# Side-chain changes in a minibinder directed at yeast YHL042W

The starting design is a 76-residue helical minibinder that rests mainly through its third and fourth helices on the putative uncharacterized protein YHL042W of Saccharomyces cerevisiae. All structures and binding effects described here are computed rather than measured, and may be mistaken.

Target sequence, possibly one domain of the protein: QEWFSFEMNRSCSMKVEHRMQFLSTIISEHQKSDVNCWDQIAKKMNVYLFEQKVSGSDVFFLDGADCERFFERNFLRYLPSRKSSHPDLPIAELLPYIRKADIACAGKQLI

Starting binder: MMKTLEEVVREYERDLAGLSPAERREAARIELEMVRTMRRGKSEENEREVQRLFVLASQRLGARPAKKVLLHAMRQ

The predicted pose of the binder on its target:
């Protein structure tokens, strides 16, 4: 039963460059499409992470819902509007990209 | 024991009804290869091979079918 522990291992294994690629993929896919992008983001990230040989066999995203959950839990929670006045973002350099990804997602409808 | 290809295809007639018969057969082949890999033991090489098969399933069949293939393999 411990073949895969997706969310915990994913959070530990993704480096700054992989997290930047995730945010960039969210931004670019939502700019290209008026429809549900999360399954497409999952597919693209899974190819990317495999090609990057990211450690741990379970860093990949099961589906778009998994991708969206990872974004919410590991990125959006650090936005100032969703934390106290002193947010403690582990990688402060990501904040501008998290804001941009949040904006890109806003107003899209899932079909 | 491992299911036969035909047994898995029959299960997918219900669980992946939206795929074509050829796609369901491909899904079944991928599931069985995942199971074979998992049964060799948990190692870095075998984990990468399961990951490869999941990415393959996602590319050929789509994200939702690939998730079902992986979950079916994990249940065996």
């Amino acid at each position: 039963q411990e073949w895969f522990s997706f969310e915990m291992n994913r959070s530990c294994s993704m480096k700054v460059e992989h997290r930047m690629q995730f945010l960039s993929t969210i931004i670019s896919e939502h700019q290209k499409s008026d429809v549900n992008c999360w399954d497409q983001i999952a597919k693209k990230m899974n190819v990317y992470l495999f090609e990057q040989k990211v450690s741990g066999s379970d860093v990949f995203f099961l589906d778009g819902a998994d991708c969206e959950r990872f974004f919410e839990r590991n990125f959006l929670r650090y936005l100032p509007s969703r934390k106290s006045s002193h947010p403690d973002l582990p990688i402060a350099e990501l904040l501008p990209y998290i804001r941009k990804a949040d904006i890109a997602c806003a107003g899209k409808q899932l079909i | 024991m491992m299911k036969t290809l035909e047994e898995v295809v029959r299960e997918y007639e219900r669980d992946l009804a939206g795929l074509s018969p050829a796609e369901r057969r491909e899904a079944a082949r991928i599931e069985l290869e995942m199971v074979r890999t998992m049964r060799r033991g948990k190692s870095e090489e075998n984990e990468r091979e399961v990951q490869r098969l999941f990415v393959l399933a996602s590319q050929r069949l789509g994200a939702r079918p690939a998730k079902k293939v992986l979950l079916h393999a994990m249940r065996q």

Binder M38, K42, E47 and V50 gather around target W3. Binder Q51, F54, L70 and M74 share a hydrophobic surface comprising target F4, F50, F60 and L62, while binder R64 and K67 form salt bridges with target D39 and D63, respectively. Each candidate alters the best binder so far, called the reference, and is compared with it.

1. The A63->V/L71->E/M74->Q candidate is set against the starting design, and its predicted binding is far superior. In helix 4, position 63 leaves target D39 for K43 and D63, while position 74 trades contact with target F4 for packing against W3 and a hydrogen bond to its backbone. Position 71 has no lasting target contact in either form. No change can be credited alone, and all three enter the new reference.

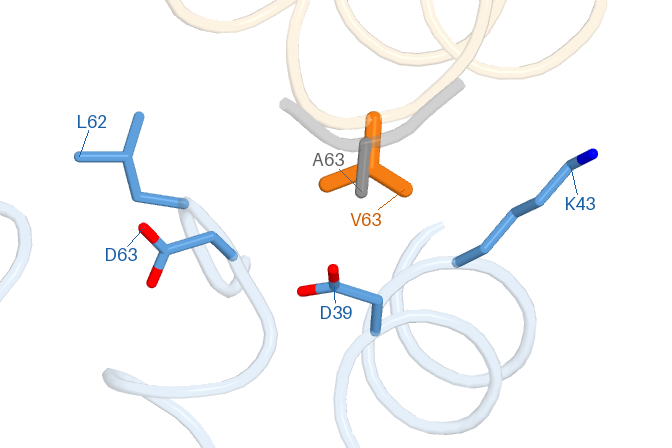
A63->V is shown near target D39, K43, L62 and D63, with the old side chain gray, the new one orange and target residues blue. In every panel, a dashed line is a polar contact in that particular model; some don't hold up in repeat predictions, and the text doesn't count them.

2. Our model suggests that E47->I has little effect on recognition of the target. This helix 3 position lies against target W3 as either glutamate or isoleucine. Binder N46 and Q51 gain contacts, but binder F54 and L70 lose target F60, and these effects may cancel. The reference stands.

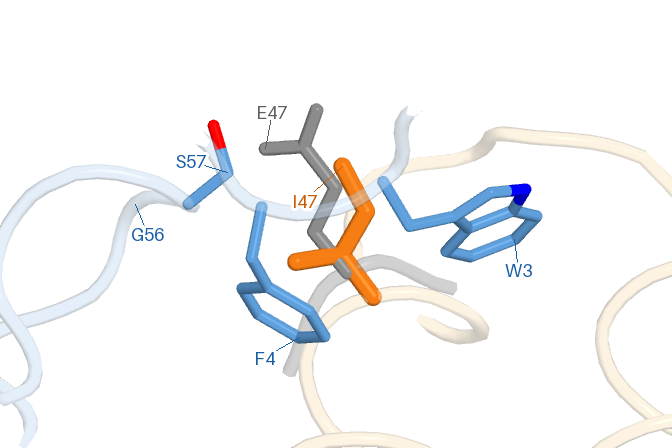
E47->I is shown with target W3, F4, G56 and S57.

3. For M38->N, the predicted consequence is that binding holds. The shorter, polar side chain in helix 2 no longer reaches target W3, which binder K42, E47 and V50 also release. New hydrogen bonds, from binder E44 to target S55 and from binder Q51 to the backbone of target V54, may compensate. The change is not kept.

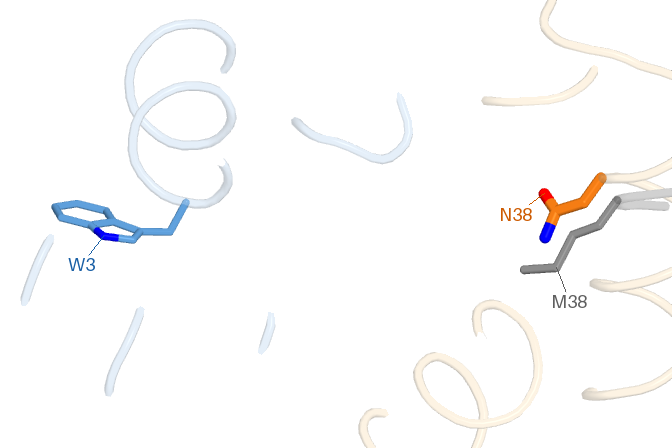
M38->N is shown beside target W3.

4. Under K42->F, the computed affinity moves downward. The lysine in this binder loop both lies against target W3 and hydrogen-bonds to its backbone. Phenylalanine keeps only the packing, and the missing polar link plausibly explains the decline. K42 is retained.

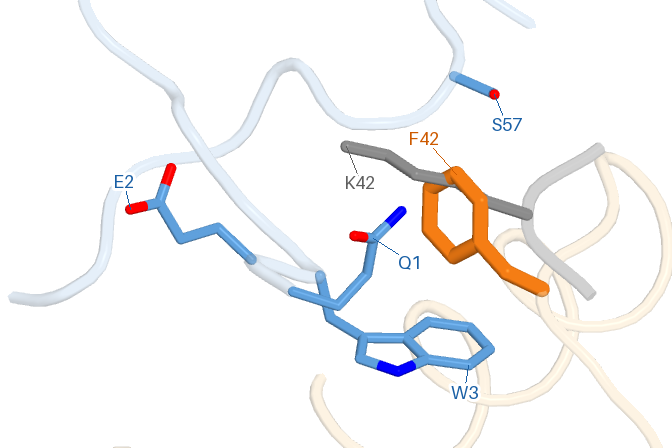
K42->F is shown with target Q1, E2, W3 and S57.

5. Upon E47->M, the complex is predicted to form about as readily. Methionine touches target W3 as glutamate does, and scattered gains elsewhere accompany the separation of binder L70 from target F60. Together with the isoleucine result, this suggests that hydrophobicity alone adds little here. The reference is unchanged.

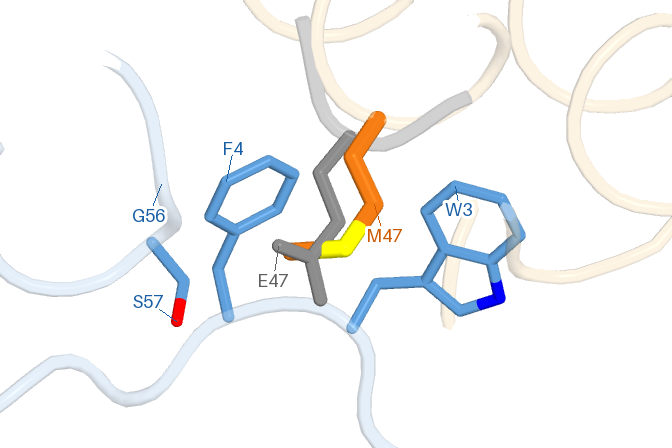
E47->M is shown among target W3, F4, G56 and S57.

6. V55->I is flagged as binding more tightly than the reference in the prediction. Valine in helix 3 meets target N46 and V47; isoleucine keeps both and also reaches target F50. Its extra carbon probably fills space against the target helix, outweighing a lost contact between binder L70 and target F60. This candidate becomes the reference.

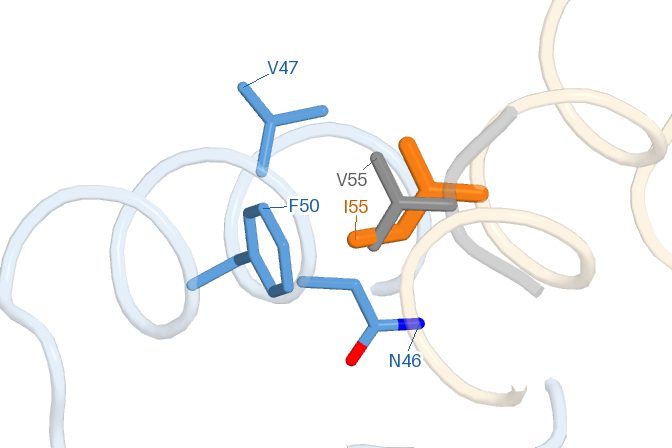
V55->I is shown against target N46, V47 and F50.

7. The R64->I candidate is compared with the reference, and its modelled binding is inferior. Arginine in helix 4 forms a salt bridge with target D39, whereas isoleucine finds no stable partner. This acidic site appears to call for a long, positively charged side chain, and R64 stays.

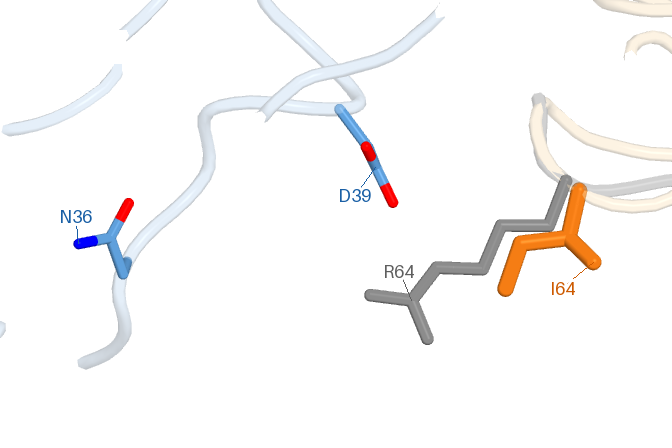
R64->I is shown with target N36 and D39.

8. Our model suggests that I55->Y severely hinders recognition of the target. Isoleucine fits against target N46, V47 and F50, but with tyrosine the binder cannot be placed reliably, so no new contacts can be interpreted. The ring may be too bulky for a site that accommodates valine and isoleucine. I55 remains.

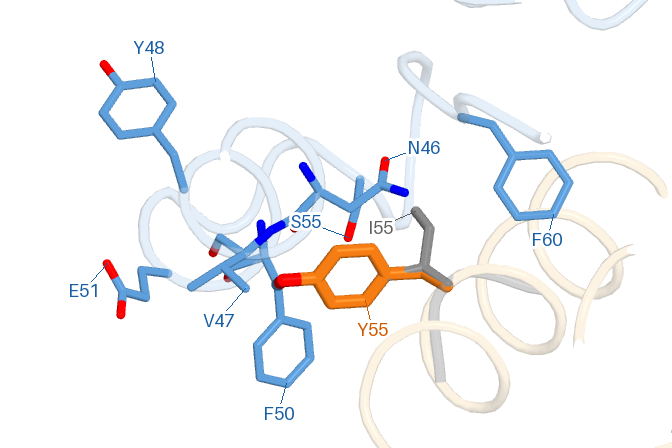
I55->Y is shown near target N46, V47, F50 and F60, with the old binder superimposed on the new pose.

9. For L70->V/Q74->M, the computed consequence is that binding improves. In helix 4, the smaller residue at 70 keeps target F4 but loses F6. The restored methionine at 74 exchanges a hydrogen bond to the backbone of target W3 for contact with F4, and binder I55 gains target F60. Better nonpolar packing is a plausible cause, although the two changes are not separated. Both pass into the reference.

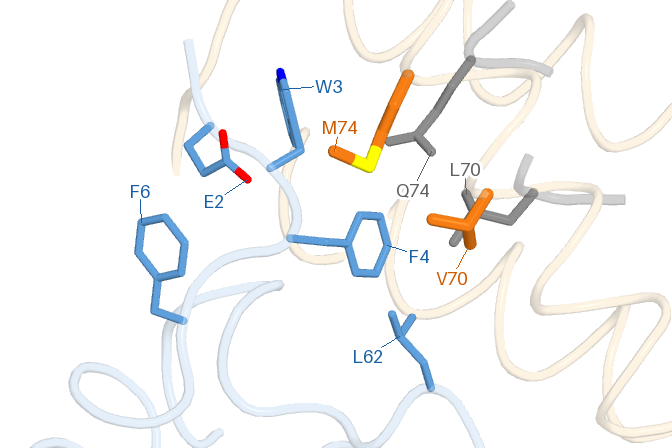
L70->V/Q74->M is shown with target W3, F4, F6 and L62.

10. Under E47->T, the predicted affinity edges upward. Glutamate touches only target W3, whereas threonine also meets F4 and F60. The binder shifts, bringing its V50 and Q51 onto target F61 while giving up hydrogen bonds to the backbones of target E2 and G56. Since isoleucine and methionine bring no gain on an earlier reference, compactness may matter more than removal of the charge. T47 is carried forward.

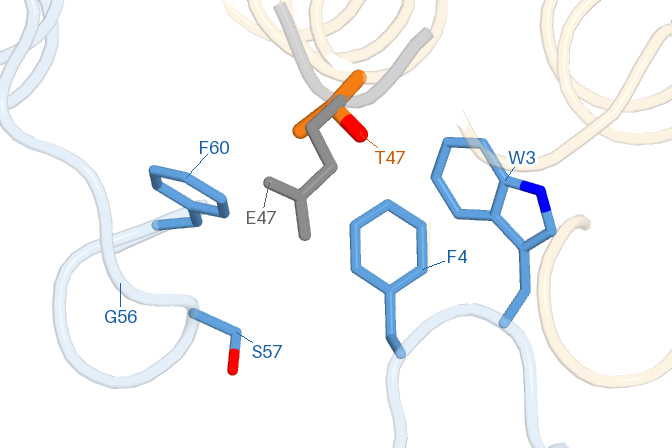
E47->T is shown among target W3, F4, G56, S57 and F60.

11. Upon R48->M, the complex is expected to form less readily. Both side chains extend from helix 3 along target F50, but only arginine hydrogen-bonds to its backbone. Losing that bond, along with the contacts of binder T47 and Q51 with target F60, probably outweighs new hydrogen bonds from binder K42. The reference keeps R48.

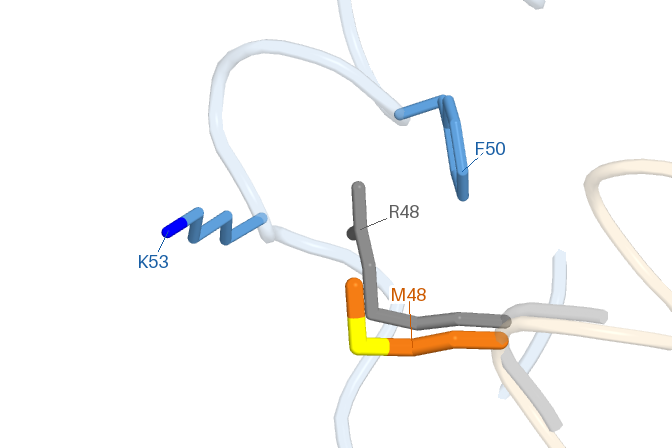
R48->M is shown beside target F50 and K53.

12. S58->D/G62->I is flagged as far looser than the reference in predicted binding. The serine in helix 3 and the glycine in the following loop only graze target K43, and their replacement leaves no trustworthy arrangement of the complex. The contacts do not explain the loss, though replacing glycine may strain the turn. Neither change is adopted.

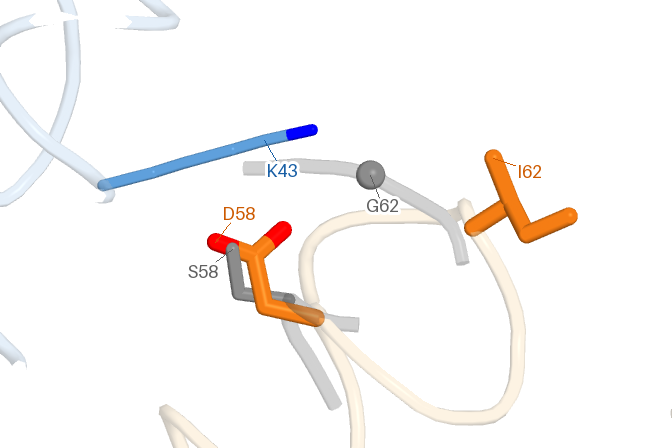
S58->D/G62->I is shown with target K43.

13. The F54->M/V70->W/M74->L candidate is set against the reference, and its computed binding is inferior. In helix 3, position 54 keeps target F61 but loses N46. In helix 4, position 70 leaves target F61 for W3, F4 and V59, while position 74 loses target F4 and only brushes Q1 and W3. The binder shifts, perhaps to accommodate tryptophan, but no single change can be blamed. The reference stands.

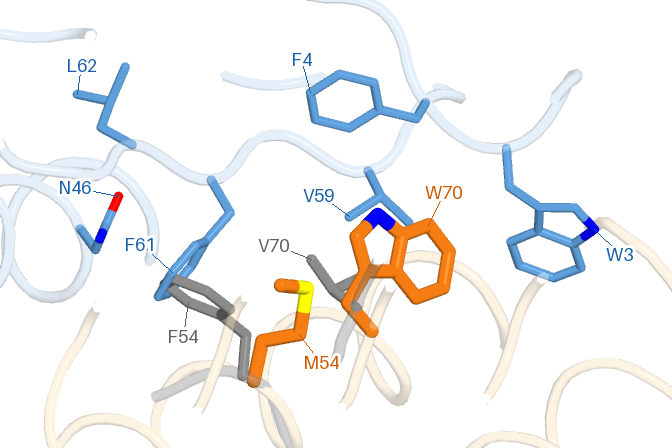
F54->M/V70->W is shown with target W3, F4, N46, V59 and F61.

14. Our model suggests that G62->E hinders recognition of the target. Glutamate turns a glancing contact with target K43 into a salt bridge, yet binder T47 loses target F60, and binder V50 and Q51 lose target F61. Glycine may permit a loop conformation that seats the helices, an advantage the new charge pair does not replace. G62 is retained.

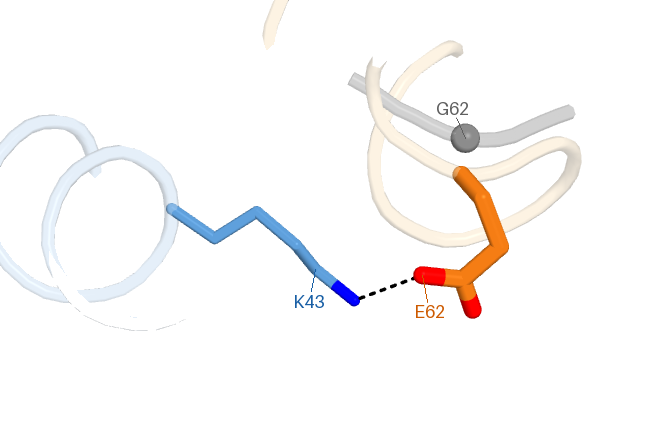
G62->E is shown beside target K43.

15. For V63->Y, the predicted consequence is that binding worsens greatly. Valine in helix 4 nestles among target D39, K43 and D63. Tyrosine loses target D39 and adds hydrogen bonds to target N46 and the backbones of A42 and K43. However, the binder moves, and its K42, T47 and V50 lose target W3, F60 and F4, respectively. The large ring seems to gain local bonds at the expense of distant packing, and V63 stays.

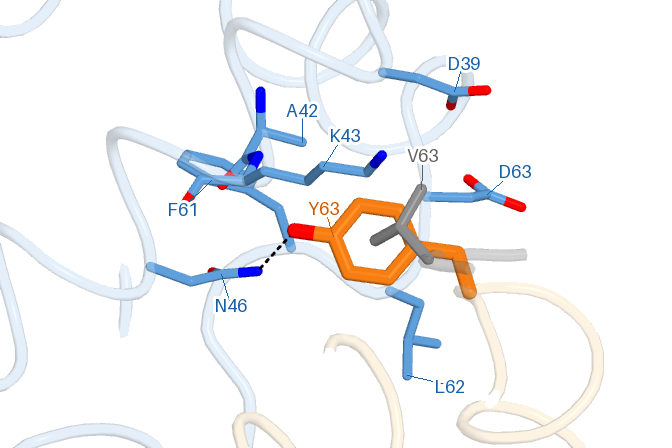
V63->Y is shown among target D39, A42, K43, N46 and D63.

The best design overall is candidate 10, which has a confidently modelled interface and is predicted to bind far better than the starting design. It carries E47->T/V55->I/A63->V/L70->V/L71->E, with position 74 back at methionine.

Final binder: MMKTLEEVVREYERDLAGLSPAERREAARIELEMVRTMRRGKSEENTREVQRLFILASQRLGVRPAKKVVEHAMRQ

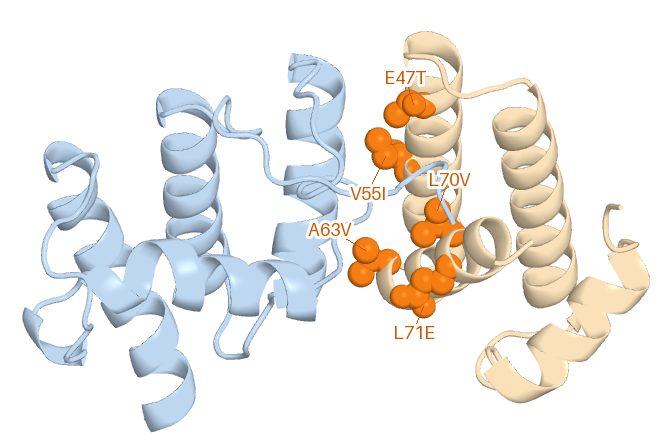
The final complex is shown with the target pale blue, the binder pale orange and side chains that differ from the start as orange spheres.

The predictions favor a binder that covers the target's aromatic residues W3, F4, F50, F60 and F61 with closely fitting, largely nonpolar side chains. Binder M38, T47, V50, Q51, F54, I55, V70 and M74 carry this surface. Isoleucine is preferred at 55 and compact threonine slightly preferred at 47, while the gains associated with V63, V70 and M74 come only from combined changes.

Around this core, the predictions favor long, basic side chains: binder K42 against target W3, binder R48 bonded to the backbone of target F50, and binder R64 paired with target D39. Binder K67 pairs with target D66, though it is never varied. The changes to avoid are hydrophobic replacements at binder 42, 48 and 64, tyrosine at 55 or 63, and loss of the loop glycine at 62. An added hydrogen bond or salt bridge appears to be a poor trade when it disturbs packing against the target's aromatic surface.